User: The target is a CHY-type domain-containing protein.

Target sequence: MTSSTEYMTPQPTTVQDVSSVIKIKGQLVDTHTRCSHYHTDVDVIAIKFLCCPTYYYYPCFKCHQESNNHEAKRYPISTTNEKAVLCGNCYHEMTIQEYLDCNYSCPACEHPFNPGCRNHYQLYFQ

Starting minibinder: NEDLQTMITFKVLRKFLRRVAREKNPSLEGIRVLIKLTREQIAENPAPLFQRMFKKLLRSLKKLEKKQKKRIKKMKKNGGGLGGNQ

Computed backbone of the complex, before any changes:
């Protein structure tokens, strides 16, 4: 009987991690995904919409509305295997659950997120 | 703004370069994808600033590719590294 109790080995970077470069669609005002609509220090979140390709992130709902001719279709809040939220400060991608659990700051770089986004999460998830 | 998007692309590729540079045994195929994406940016962005930025990134990636190729060749010569504890 063999057993292994060592789990702390980091995994190599995979092809899936780098298969496409993310793209930010919207009226950007800096390289931290701040847009013309929301650009305080804490406005660093960008999100995906289910109606769009998986490599597009939008700085806000209004950026999506302005960039597209279709109605927004949001990811269900129950989505488990899709990175749907981006930290614009460090470009860390996270699932919806990771975002909801992050206590208003990026789990990778610790930059604060706008707490108002949580109060209006239904604009971004359904 | 296309210049902001190009800067974001650069920062994302640089993030992946830094991650790869920290790994003891990075994926050779992963490094090659980063090289391909960086070459696409060089081809798409003729402005001298972007040329300098992406070409520097490409040089670093090719150095990592060469290092990893040598490591893999050495591991194969020595019996496959991870399984050689007999």
């Amino acid at each position: 009987m063999t057993s292994s109790t060592e789990y702390m080995t980091p995994q190599p970077t995979t092809v899936q991690d780098v298969s496409s470069v993310i793209k930010i669609k919207g009226q950007l005002v800096d390289t931290h995904t701040r847009c013309s609509h929301y650009h305080t220090d804490v406005d660093v979140i960008a999100i995906k919409f289910l109606c769009c390709p998986t490599y597009y992130y939008y700085p806000c709902f209004k950026c999506h509305q302005e960039s597209n001719n279709h109605e927004a279709k949001r990811y269900p809040i129950s989505t488990t295997n899709e990175k749907a939220v981006l930290c614009g400060n460090c470009y860390h991608e996270m699932t919806i659950q990771e975002y909801l659990d992050c206590n208003y700051s990026c789990p990778a770089c610790e930059h604060p997120f706008n707490p108002g986004c949580r109060n209006h999460y239904q604009l971004y998830f359904q | 703004n296309e210049d902001l998007q190009t800067m974001i692309t650069f920062k994302v590729l640089r993030k992946f370069l830094r991650r790869v540079a920290r790994e003891k045994n990075p994926s050779l195929e992963g490094i090659r994808v980063l090289i391909k994406l960086t070459r696409e940016q060089i081809a798409e962005n003729p402005a001298p600033l972007f040329q300098r930025m992406f070409k520097k990134l490409l040089r670093s990636l090719k150095k990592l590719e060469k290092k990893q190729k040598k490591r893999i060749k050495k591991m194969k010569k020595n019996g496959g590294g991870l399984g050689g504890n007999q």

All structures and binding outcomes here are computed predictions, with no experiment behind them.

What does Gln5Phe do to the binder?

Advisor: Gln5, in the first helix, rests against the target's Lys23 and hydrogen-bonds to the backbone of its Ile24. With phenylalanine, the model finds binding far less likely. It cannot place this design reliably, so the new contacts are unknown. Probably the target's exposed backbone needs a polar partner, which an aromatic ring cannot be.

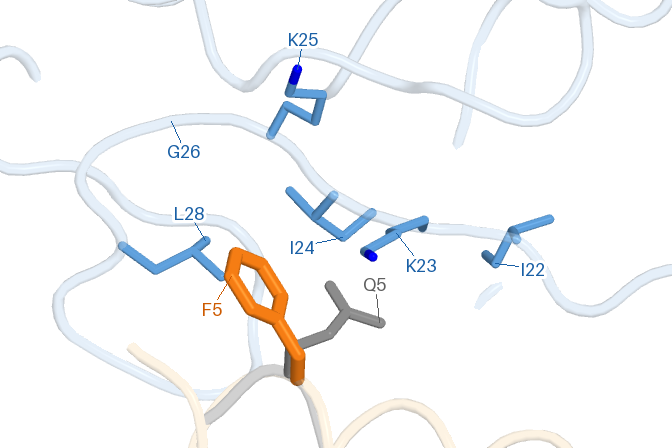
Gln5Phe laid onto the earlier pose, with the old side chain gray, the new one orange and target residues, including Lys23 and Ile24, blue. In every panel, a dashed line is a polar contact in that particular model; the discussion ignores those that don't recur across predictions.

User: What about Lys11Ala with Asn25His?

Advisor: Lys11, in the first helix, lies against the target's Thr31 and Tyr91 and hydrogen-bonds to that threonine. The binder's Asn25 is a loop residue with no lasting contact. This design is less likely to bind, by the model. Ala11 keeps only Tyr91, and the binder's Gln5 leaves target Lys23. The lost hydrogen bond is a plausible cause, though the two substitutions are not separated.

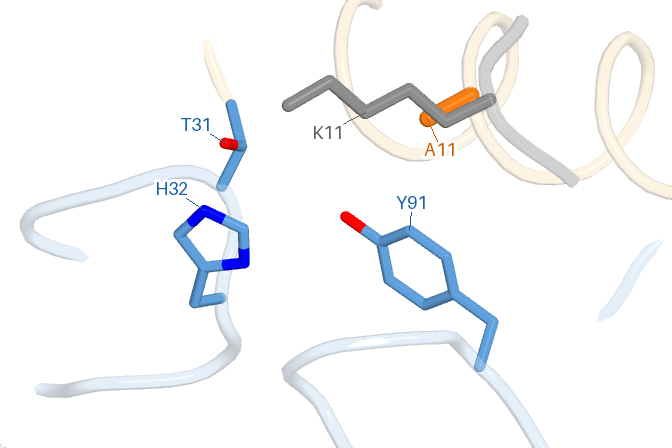
Lys11Ala beside target Thr31, His32 and Tyr91.

User: And Phe16Asn?

Advisor: Phe16, further along the first helix, touches the target's Asp17 and Val18. Replacing it raises the predicted likelihood of binding, and this design becomes the running best. Asn16 still meets Val18, while the binder's Val33 gains target Ser19. A small polar amide may suit the neighborhood of a charged aspartate better than a bulky hydrophobic ring does.

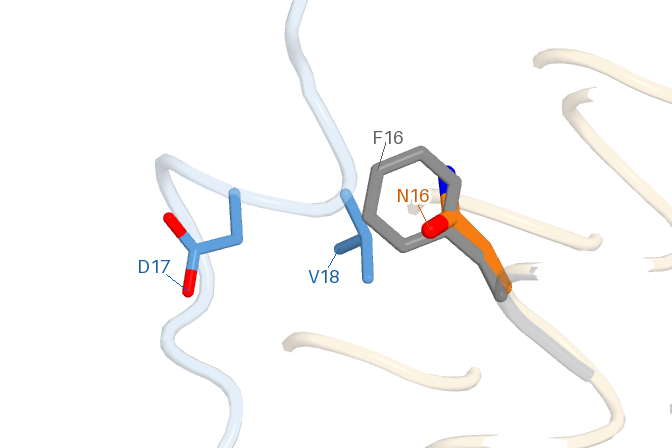
Phe16Asn beside target Asp17 and Val18.

User: What happens on adding Leu4Val and Ile8Val?

Advisor: Both sit in the first helix, Leu4 against the target's Leu28, Val29 and Asp30, and Ile8 against its Thr31 and Tyr91. Binding becomes much less likely in the model. The binder shifts, its Val4 misses target Val29, and its Asn16 and Val20 lose target Val18 and Thr13. Some contacts appear, such as Val8 with target Ile24 and Leu28, so the shorter side chains may settle this end of the helix at the expense of the other. Neither can be blamed alone.

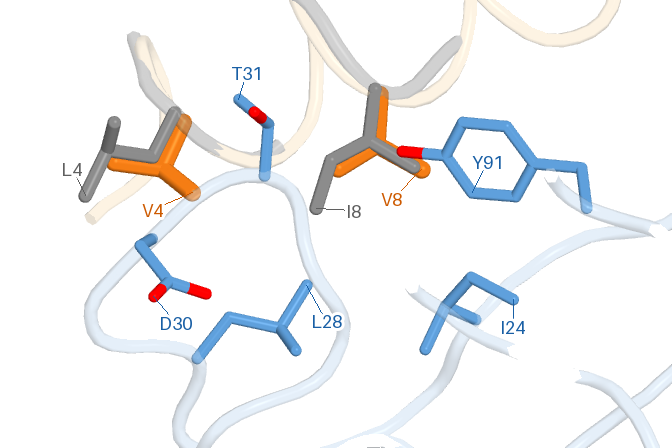
Leu4Val and Ile8Val near target Ile24, Leu28, Asp30, Thr31 and Tyr91, with the old binder laid onto the new pose.

User: How does Asn78Gln fare?

Advisor: Asn78, in the third helix, has no stable partner on the target. The predicted chance of binding stays about the same, and the substitution is not kept. Glutamine finds no partner either, which presumably explains it.

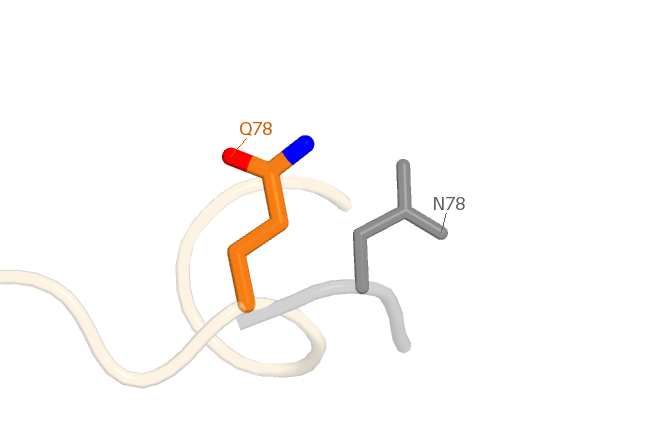
Asn78Gln, with no target residue near enough to draw.

User: What about Gly30Val with Leu37Lys?

Advisor: Both are in the second helix, where Gly30 only grazes the target's Val15 and Val18, and Leu37 just brushes that Val18. The model rates this design more likely to bind, so both substitutions join Asn16 in the running best. Val30 nestles against target Thr13, Thr14, Val15 and Val18, and Lys37 meets target Ser19, which the binder's Val33 releases. The binder's Arg19 also gains a hydrogen bond to target Thr13. Valine plausibly fills the space glycine leaves empty, while lysine suits a polar edge, but this pair alone cannot divide the credit.

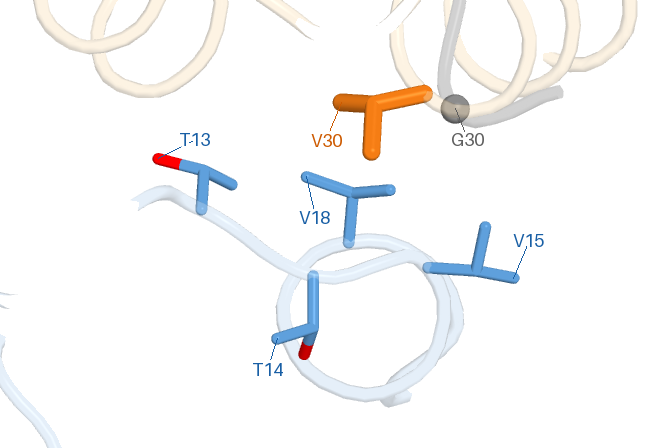
Gly30Val among target Thr13, Thr14, Val15 and Val18.

User: What does Asp3Glu do?

Advisor: Asp3, near the start of the first helix, makes no sustained target contact. By the model, binding is about as likely as before. Glutamate carries the same charge and also engages nothing, so there seems little for it to alter. Aspartate stays.

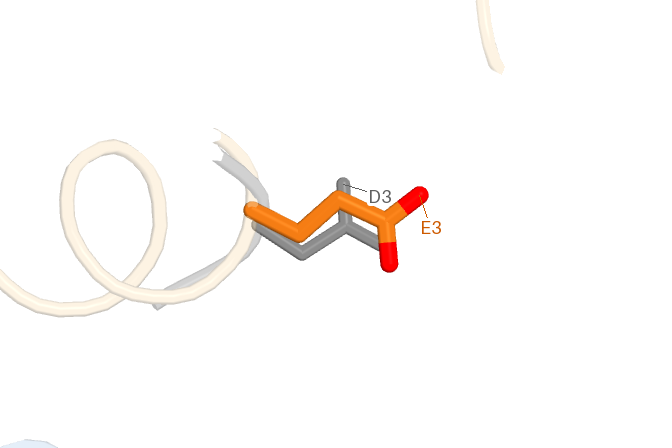
Asp3Glu, with no target residue within drawing range.

User: And Ala43Lys together with Asn78Gln?

Advisor: Neither Ala43 in the second helix nor Asn78 in the third touches the target consistently. The prediction is essentially unchanged, and neither substitution is carried forward. The new side chains also lack steady contacts, apparently lying outside the interface.

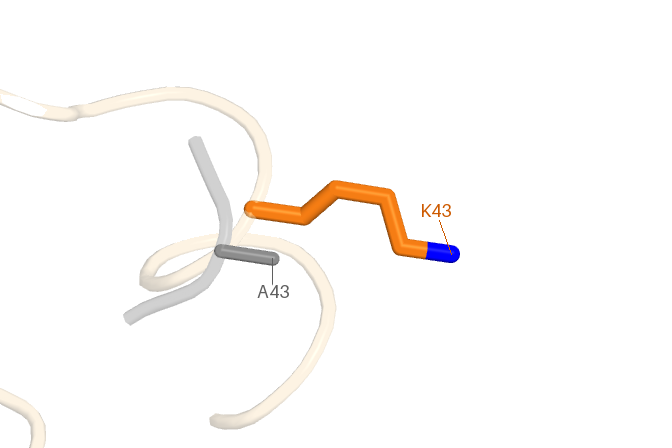
Ala43Lys, with no target residue close enough to show.

User: What comes of Glu23Lys with Lys37Gly?

Advisor: Glu23, in a binder loop, lies against the target's Pro12 and Thr13, hydrogen-bonding to both the backbone and side chain of Thr13. Lys37 touches target Ser19. This design is far less likely to bind, according to the model. Lys23 touches Thr13 without those bonds, Gly37 has no steady contact, and the binder's Arg19 and Val20 both lose Thr13. Lysine cannot accept hydrogen bonds as glutamate does, and glycine can loosen a helix, so either or both may be responsible.

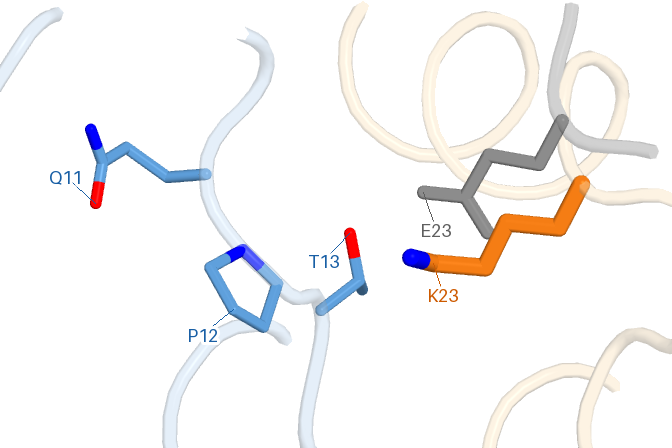
Glu23Lys beside target Gln11, Pro12 and Thr13.

User: How about Val12Ile?

Advisor: Val12, in the first helix, sits against the target's Ile22 and Tyr91. The modelled likelihood of binding holds level, so valine stays. Isoleucine keeps both partners, suggesting that this hydrophobic patch tolerates an extra carbon. The binder's Lys37 gains a hydrogen bond to the backbone of target Ser20, without evident benefit.

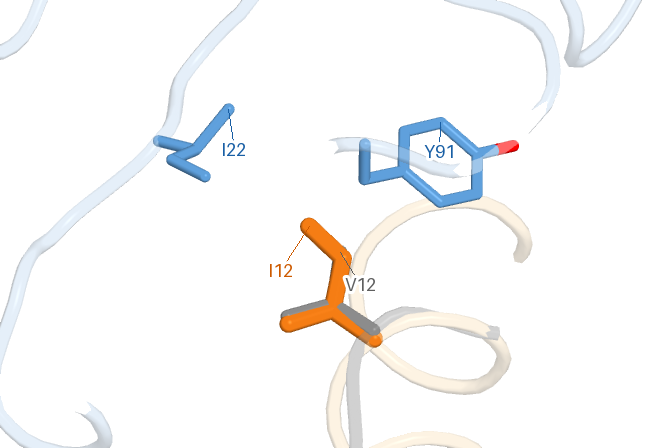
Val12Ile beside target Ile22 and Tyr91.

User: What does Leu34His do?

Advisor: Leu34, in the second helix, leans on the target's Val18. Histidine lowers the predicted chance of binding. It still touches Val18, but a polar ring is probably a poorer match for that hydrophobic side chain. Elsewhere the changes are mixed: the binder's Arg19 loses its hydrogen bond to target Thr13, its Asn16 gains one to the backbone of target Asp17, and its Val33 reaches target Val15.

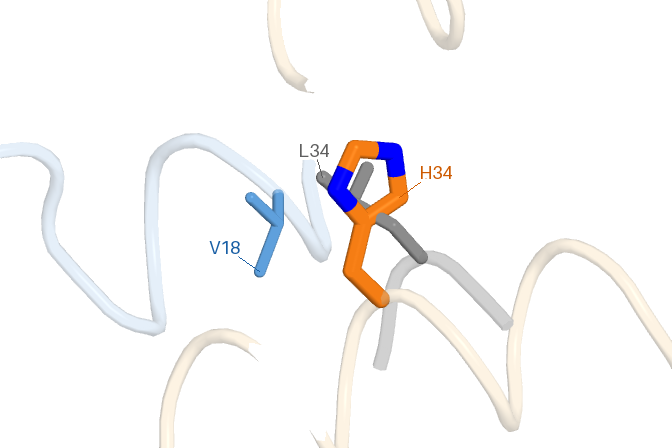
Leu34His beside target Val18.

User: And Arg19Lys?

Advisor: Arg19, in the first helix, touches and hydrogen-bonds to the target's Thr13 and forms a salt bridge with its Asp17. The model sees about the same chance of binding, and the running best keeps arginine. Lys19 only skims Thr13 and makes neither bond, so the contacts do not explain this result.

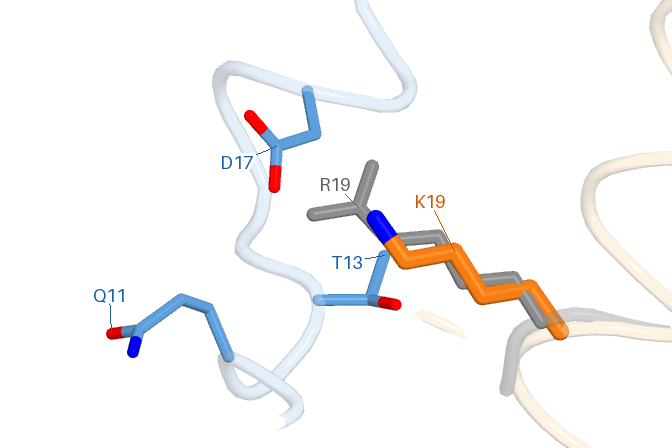
Arg19Lys near target Gln11, Thr13 and Asp17.

User: What about Glu29Asp with Val33Arg?

Advisor: In the second helix, Glu29 rests on the target's Val15 and Val33 on its Val18. The pair makes binding less likely, by the model. Asp29 hardly reaches Val15. Arg33 keeps Val18 and hydrogen-bonds to target Ser19, but the binder's Lys37 loses that serine. Aspartate may be too short, or arginine may crowd out the lysine.

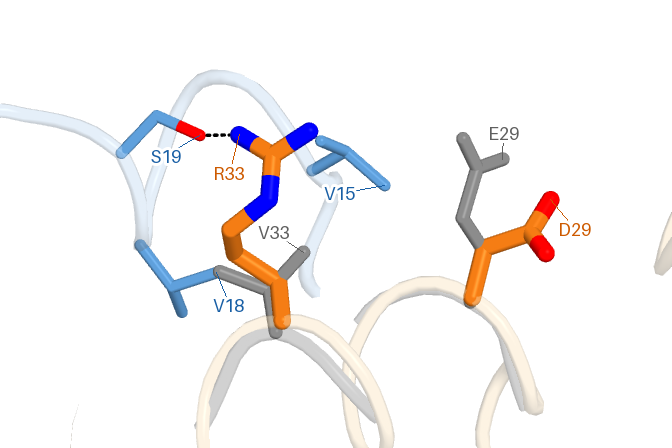
Glu29Asp and Val33Arg near target Val15, Val18 and Ser19.

User: How do Val33Leu and Lys37Leu fare together?

Advisor: Val33 touches the target's Val18, and Lys37, a helical turn later, its Ser19. The predicted likelihood of binding falls sharply. Leu33 holds on to Val18, while Leu37 gives up Ser19 and merely grazes Val18. Losing the serine contact could matter, as could leucine's different shape at position 33.

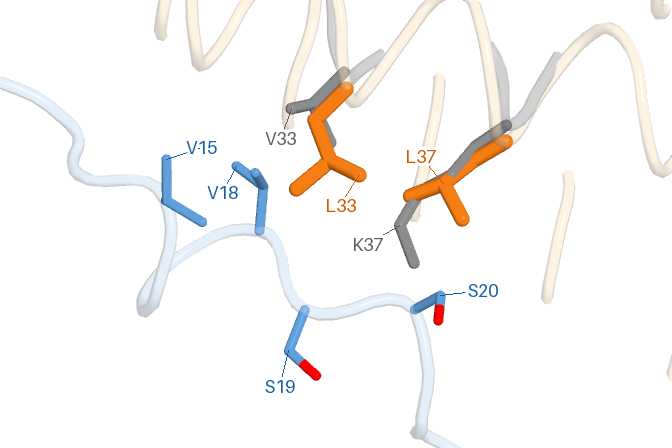
Val33Leu and Lys37Leu near target Val15, Val18, Ser19 and Ser20.

User: What happens with Met7Asn and Glu23Leu?

Advisor: Met7, in the first helix, lies against the target's Thr31. The loop residue Glu23 touches target Pro12 and hydrogen-bonds to target Thr13. The model judges this design less likely to bind. Asn7 still meets Thr31, but the binder shifts, Leu23 only brushes target Thr14, and the binder's Arg19 loses Thr13. Both replacements of Glu23 thus accompany a loss of bonds to Thr13. That suggests the carboxylate matters, although it is never changed alone.

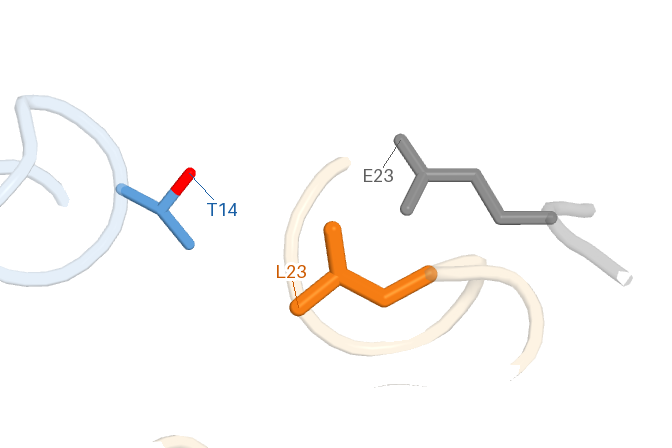
Glu23Leu near target Thr14, with the old binder laid onto the new pose.

User: And Lys37Leu by itself?

Advisor: Lys37, in the second helix, contacts the target's Ser19. Restoring leucine makes binding less likely in the model. Leu37 scarcely touches target Val18 and misses Ser19, so lysine contributes in its own right, probably because its long, polar-tipped side chain suits the serine. The drop is smaller than when Val33Leu is included, which implies that Leu33 adds a cost in that pair.

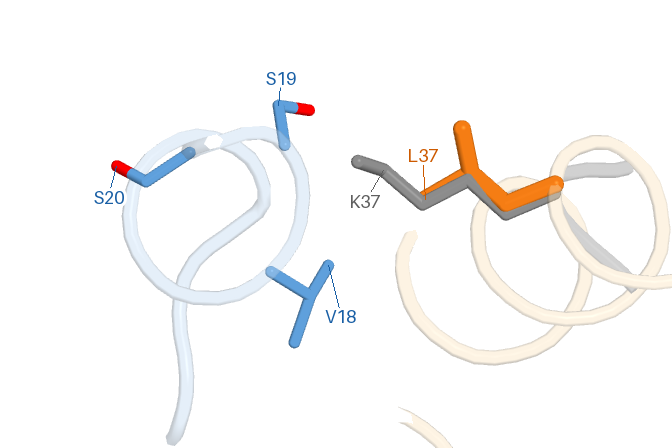
Lys37Leu near target Val18, Ser19 and Ser20.

User: Which design is best overall?

Advisor: It is the one carrying Phe16Asn, Gly30Val and Leu37Lys, which the model finds far more likely to bind than the starting design, with a confidently predicted interface.

Final sequence: NEDLQTMITFKVLRKNLRRVAREKNPSLEVIRVLIKKTREQIAENPAPLFQRMFKKLLRSLKKLEKKQKKRIKKMKKNGGGLGGNQ

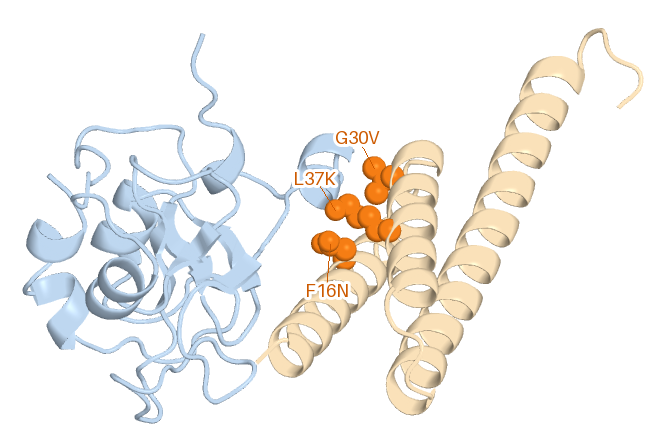
The final complex, with the target pale blue, the binder pale orange and the side chains that differ from the start as orange spheres.

User: What does this target want from a binder?

Advisor: The predictions favor a first helix with hydrophobic side chains of sufficient reach: Leu4 on the target's loop from Leu28 to Asp30, Ile8 by its Thr31 and Tyr91, and valine or isoleucine at position 12 by its Ile22 and Tyr91. Around these they favor polar partners, with Gln5 bonding to the target's backbone, Lys11 to its Thr31 and the loop's Glu23 to its Thr13. At binder position 16, asparagine is preferred to phenylalanine.

On the second helix, they favor Val30, Val33 and Leu34 gathered around the target's Val18, flanked by Glu29 at its Val15 and Lys37 at its Ser19. The evidence is most direct for binder positions 5, 12, 16, 34 and 37, since the other preferences rest on paired substitutions.

They disfavor phenylalanine at binder position 5, histidine at 34 and leucine at 37, along with designs that shorten positions 4 and 8 together, enlarge 33, or remove the hydrogen bonds at 11 or 23. Position 19 accepts either arginine or lysine, and the substitutions at 3, 43 and 78, which lack lasting target contacts, make little predicted difference.